Engineer: The target is the transcription termination/antitermination protein NusG from a Planctomycetota bacterium.

Target sequence: MPLSWYFLRVQVGREERIRKSLVARVKQSGLDERVAQVIVPTEEVAEVREGKRRIRKRKLYPGYLMMQADLSDEVWFTLRETPGFGDFVGARSAPTPMSDEEVENVLGRMRASKDQPKMSVQFQKGDRVKIKQGPFENMDGVVEEVHPEKGTLEVAVTIFGRSTPVSLGYWEVESI

Starting minibinder: PRPITAAEIAEARRTLRRAGRILARMLRRAEANADDDDDDDDDDDLERYRQGRKQFRIMYRVFLEFLAEYLAAQ

Modelled complex:
Amino acid sequence: MPLSWYFLRVQVGREERIRKSLVARVKQSGLDERVAQVIVPTEEVAEVREGKRRIRKRKLYPGYLMMQADLSDEVWFTLRETPGFGDFVGARSAPTPMSDEEVENVLGRMRASKDQPKMSVQFQKGDRVKIKQGPFENMDGVVEEVHPEKGTLEVAVTIFGRSTPVSLGYWEVESI
Amino acid sequence: PRPITAAEIAEARRTLRRAGRILARMLRRAEANADDDDDDDDDDDLERYRQGRKQFRIMYRVFLEFLAEYLAAQ
């Protein structure tokens, strides 16, 4: 059975939407037997947010999907008509299937992350941080307290020359 | 303490305007995701906006204190 995995380039930020659209078009065209799966390669990461442990998904390859399929001309044509689909990774006239090693690397990382999610970040008092999102974006601060049970930090942020204590989530800052 | 300059107030005002534009973008993103965005992180966008709103209020308060100090020294 000639099912192979293919790496598909799509519009960044639209991966899940395009995945659903591709699956729907395949089904509408009667090609279900030729396309086994279309997935967004993700890993599961543990974090604490709003005082609760939660597992979130992080994209391994933003702007890419993986498709397991018998890639006939019919399948290829259907996929190329999907809005937001960029192209296959491979030769200019014929997509190149992923090697078994490449496939196992990605799928193995996805499986391992589900079995043993890693904690994404740790901070300590005195760490210097930069705020990477929100109204405080690109401002600097120094960690004064860490609340691992909530997934938050108390950071002394310099605002207009004033050291101002603010509460920030782990996901809102980065070290140095 | 050193006197606050008019240039520092102007820069602070520009920073506040930039922060307001960031907050407005966060709101638009949260509203767009509420309509039918199938990204698994839809609820996170609303929470990001709520946190951004709190952060903007803090920045606005600090700006008013900064401005008041400048005006008192005139």

Analyst: All structures and binding effects here are computed predictions, not experimental findings.

Engineer: Is the binder mutant D38N+G52A+F66I predicted to be beneficial, detrimental or neutral?

Analyst: Neutral, so the starting design remains the baseline. In the binder's loop, N38 gives up a salt bridge to target K20. In helix 2, A52 settles against target P135, and I66 keeps phenylalanine's contacts with target F160 and R162. Gains and losses may cancel.

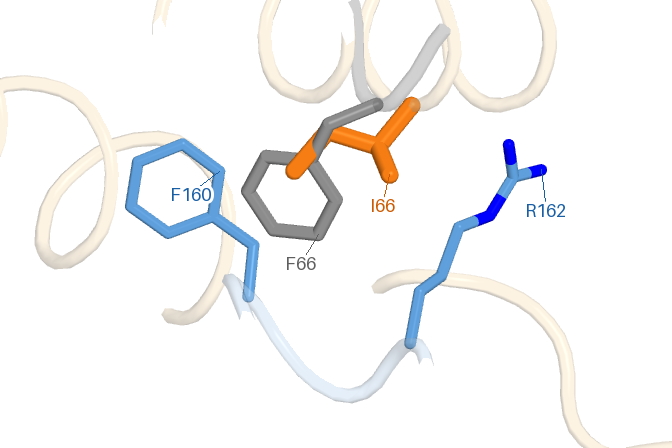
F66I beside target F160 and R162, with the old side chain gray, the new one orange and target residues blue. These views use one predicted model apiece and draw its polar contacts as dashes; only those that persist from model to model count as bonds in the text.

Engineer: Would A19V+E47R+R61S make predicted binding worse or better?

Analyst: Worse. V19 in helix 1 still meets target P135, and S61 loses only a marginal contact. R47 in helix 2, however, puts positive charge near target R49 and R56, which plausibly repel it. Binder I22 and M26 also leave target G134.

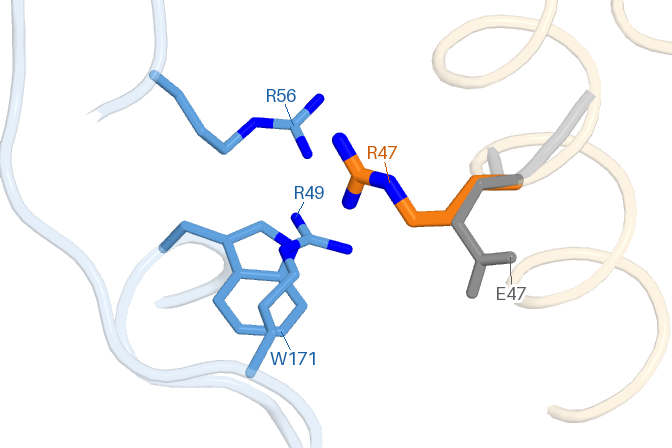
E47R with target R49, R56 and W171, the old binder overlaid on the new pose.

Engineer: Is modelled binding preserved, improved or reduced by D38A+R48K+F66H+E69D?

Analyst: Preserved, and the baseline stays. A38 drops the bridge to target K20, while K48 moves from near target R49 to Q133. H66 adds a hydrogen bond to target R162, and the shorter D69 retains its salt bridge there.

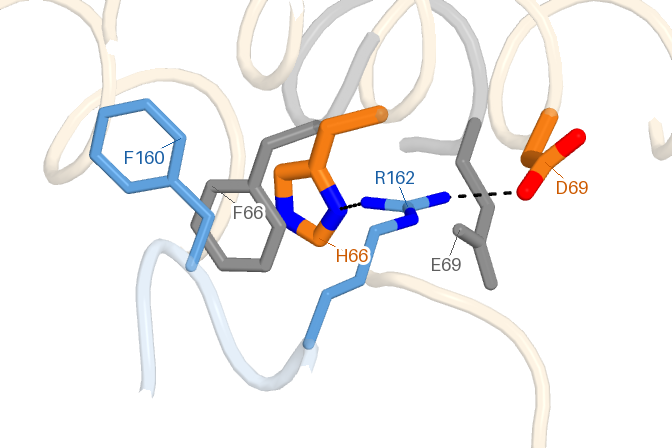
F66H and E69D near target F160 and R162.

Engineer: Does I4V+E47K+R48I compromise predicted binding?

Analyst: No, it matches the baseline and isn't kept. V4, near the binder's N-terminus, loses little. K47 turns a like-charge encounter with target E50 into a salt bridge, and I48 removes a positive charge near target R49. The contacts don't explain why this brings no gain.

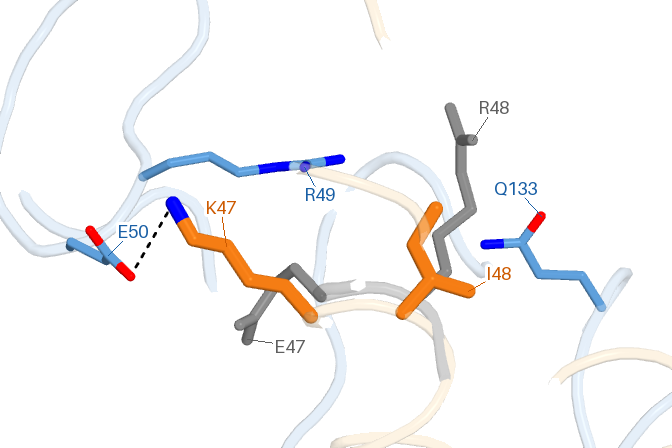
E47K and R48I with target R49, E50 and Q133.

Engineer: With A19G+R48H+V62A+F66Y, would modelled binding get stronger?

Analyst: Yes, and this becomes the baseline. G19 only grazes target P135, which binder I22 now reaches. H48 may ease repulsion from target R49. A62 and Y66 both stay on target F160 but release I159 and R162 respectively, and binder M59 takes over I159. Smaller side chains may let the helices settle closer, though no single mutation can be credited.

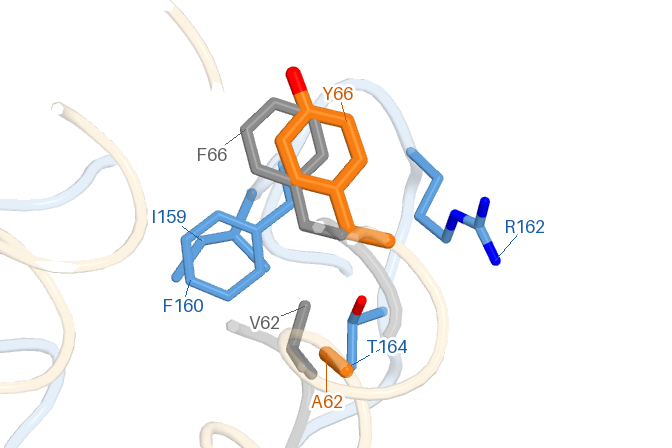
V62A and F66Y with target I159, F160, R162 and T164.

Engineer: Which predicted label fits D44E+I58K+E69T: beneficial, detrimental or neutral?

Analyst: Strongly detrimental, with no reliable complex to inspect. In the baseline's helix 2, D44 pairs with target R49, R54 and R56, and E69 with target R162. E44 keeps its charge, but T69 cannot form a salt bridge, and K58 brings charge toward the target's nonpolar F136 and V166.

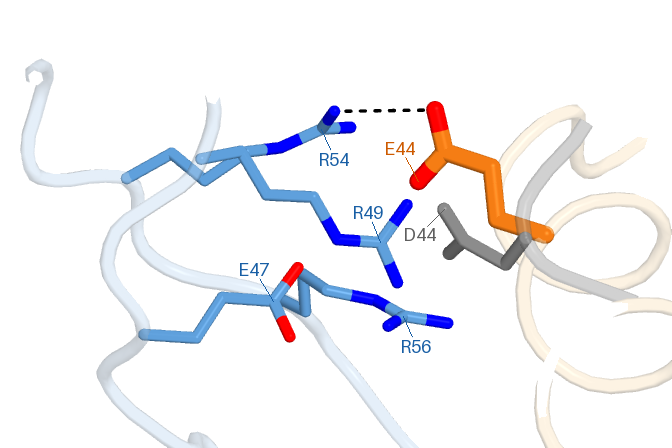
D44E with the target's E47, R49, R54 and R56.

Engineer: Should we expect better or worse binding from I22H+E47L+F56M+A62G?

Analyst: Worse. H22 in helix 1 adds a hydrogen bond to target E137, M56 stays on target P135, and L47 merely brushes target E50. G62 nearly loses target F160, and glycine tends to destabilize helices. Binder D36 and D44 also lose bridges to target R17 and R54.

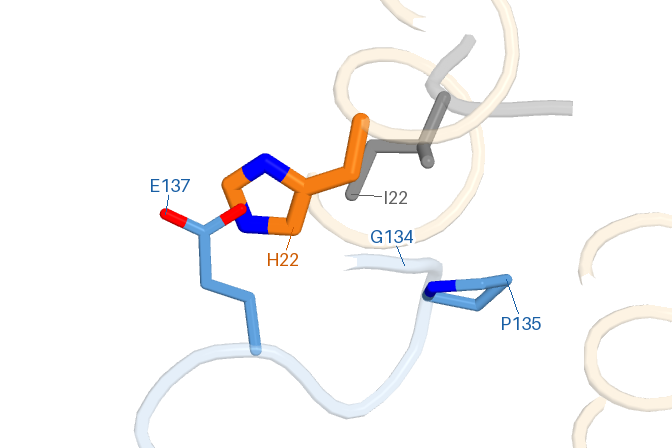
I22H beside target G134, P135 and E137.

Engineer: Does I9M+D41Q+D44L preserve, improve or reduce computed binding?

Analyst: It preserves it, leaving the baseline unchanged. Binder positions 9 and 41 make no lasting contact before or after. L44 forfeits the bridges to target R49, R54 and R56, suggesting they contribute little, perhaps because water competes for them.

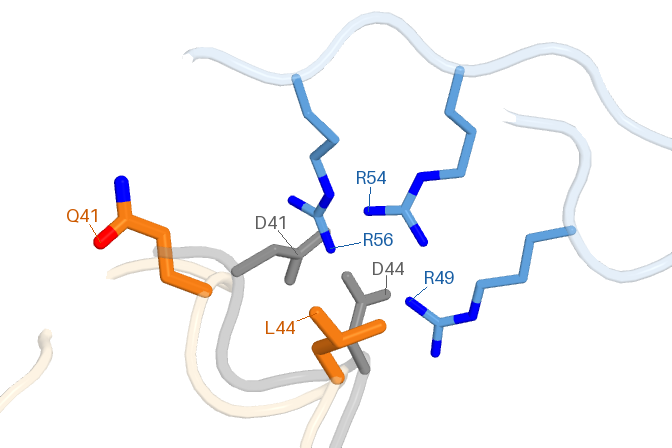
D44L and D41Q with target R49, R54 and R56.

Engineer: Is E47Q+Q51H+Q55N+F56L expected to compromise binding?

Analyst: Yes. Along helix 2, Q47 and H51 gain contact with target W171, and L56 stays on target P135. The shorter N55 loses glutamine's hydrogen bond to target E172, although H51 supplies one. Binder M59 also leaves target I159, so looser packing may outweigh the gains.

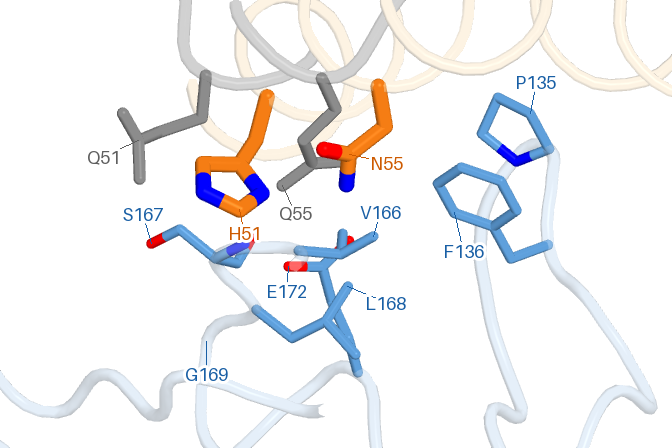
Q55N and Q51H with target P135, F136, V166, L168 and E172.

Engineer: Would D36T+A62H+F63W+E69Q strengthen predicted binding?

Analyst: No, it would weaken sharply, and no trustworthy pose emerges. The mutant removes the acids that pair with target R17 and R162. It also enlarges positions 62 and 63, which could crowd target F160.

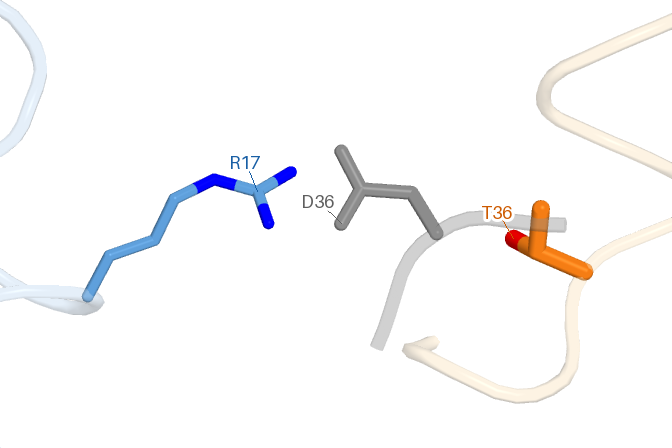
D36T near target R17, overlaid on the baseline pose.

Engineer: In the predictions, is A12G+D36G+F63L+E69F beneficial, detrimental or neutral?

Analyst: Highly detrimental. G36 and F69 lose the bridges to target R17 and R162. L63 still meets target F160, but G12 in helix 1 hardly does, and binder M59 loses both I159 and F160. The hydrophobic pocket around F160 appears to loosen.

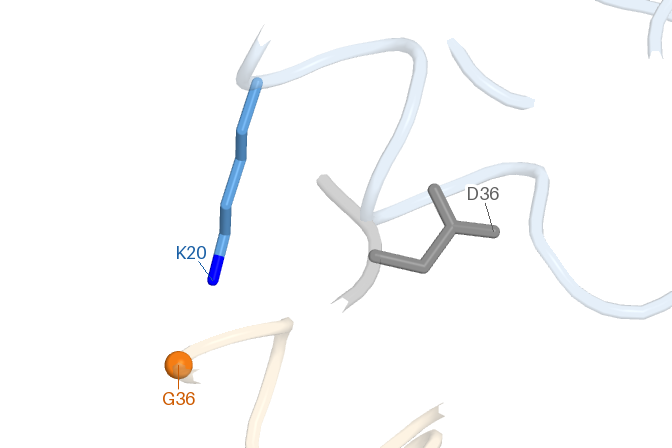
D36G with target K20, the old binder overlaid on the new pose.

Engineer: Would E47A+I58K+A62E+F63H leave modelled binding worse or better?

Analyst: Far worse, without a dependable pose. A47 removes an acid near target E50, but the others put charged or polar groups where nonpolar side chains faced target F136 and F160. Burying them would probably be costly.

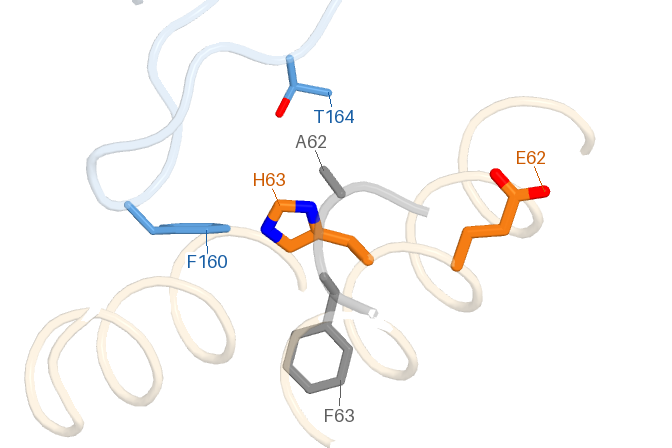
F63H and A62E with target F160 and T164.

Engineer: Following D44S+F56E+I58W+E65Y, is predicted binding preserved, improved or reduced?

Analyst: Greatly reduced, and the binder can't be placed confidently. S44 and Y65 remove acids that paired with target arginines. Since position 44 tolerated leucine, likelier causes include charged E56 against target P135, bulky W58 near target F136, and the loss of E65's bridge to target R162.

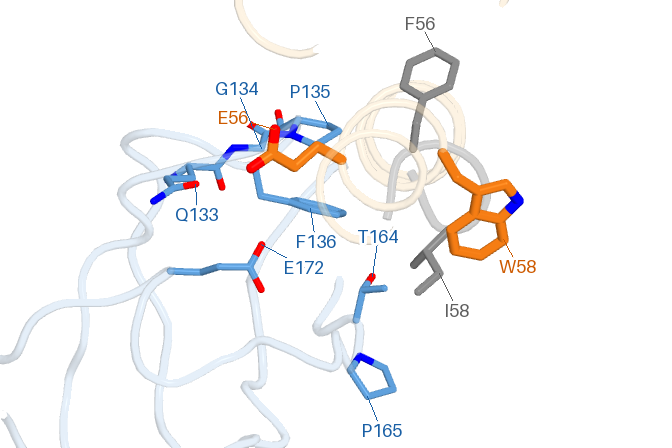
I58W and F56E with target P135, F136, T164 and P165, overlaid on the baseline pose.

Engineer: Does D43E+Q51M+I58V compromise computed binding?

Analyst: No, it's an improvement and becomes the baseline. In helix 2, E43 just reaches target R54, and V58 remains lightly against target F136. Q51 only skimmed target E172, whereas M51 rests on target L168, a plausible hydrophobic gain. Binder Q55 also gains contact with target V166 and a hydrogen bond to the S167 backbone.

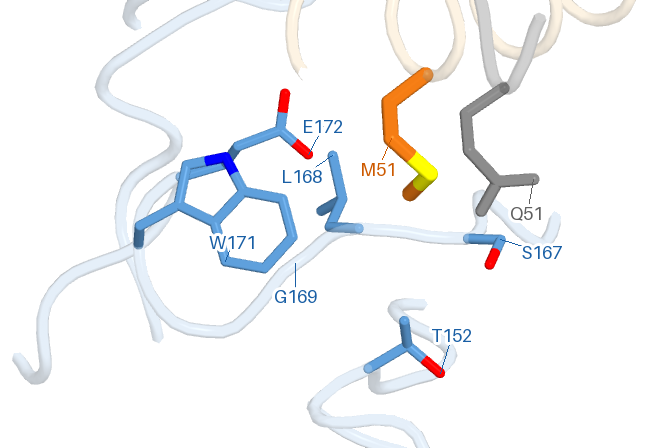
Q51M with target S167, L168, W171 and E172.

Engineer: If the binder carried R18G+V58D+E65Q+Y66W, would predicted binding get stronger?

Analyst: No, it would weaken drastically, with no credible pose. G18 in helix 1 cannot make arginine's hydrogen bond to the target E137 backbone, and Q65 removes the charge paired with target R162. D58 brings charge near target F136, and W66 may crowd target F160. Any of these could contribute.

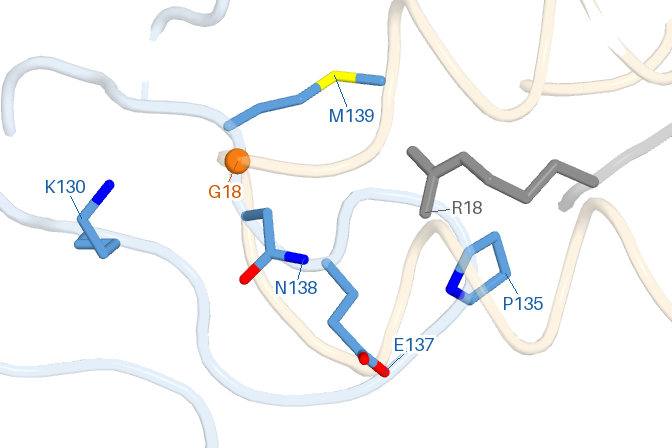
R18G with target P135, E137 and N138, overlaid on the baseline pose.

Engineer: Which design comes out best?

Analyst: The one carrying A19G+D43E+R48H+Q51M+I58V+V62A+F66Y, which has a confident modelled interface and is predicted to bind far better than the start.

Final sequence: PRPITAAEIAEARRTLRRGGRILARMLRRAEANADDDDDDDDEDDLEHYRMGRKQFRVMYRAFLEYLAEYLAAQ

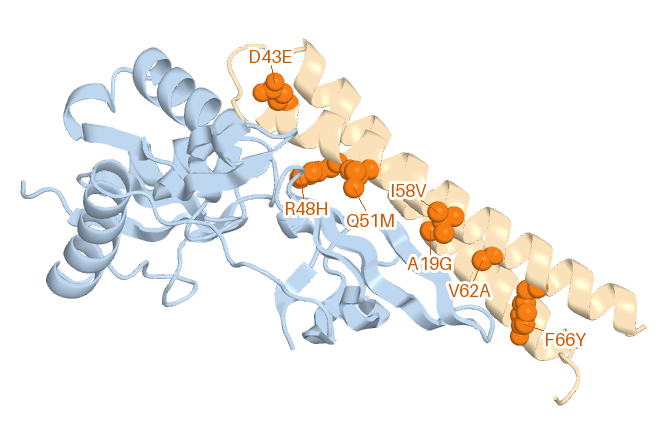
The final complex, with the target pale blue, the binder pale orange and side chains that differ from the start as orange spheres.

Engineer: What does this target want from a binder?

Analyst: The predictions favor a nonpolar pocket for target F160, built from binder A12, T15, M59, A62, F63 and Y66, with position 62 small. Binder I22, M26, F56 and M59 cover the target's G134–F136 loop, and M51 meets target L168. Binder Q55 combines packing with hydrogen bonds to target S167 and E172.

Around that core, they favor acids at binder 65 and 69 for target R162 and at 36 for target R17, while the charges at 38 and 44 look dispensable. They disfavor charge or bulk at 58, polar groups at 62 and 63, and glycine facing F160. Because mutations always come in groups, these preferences remain inferences.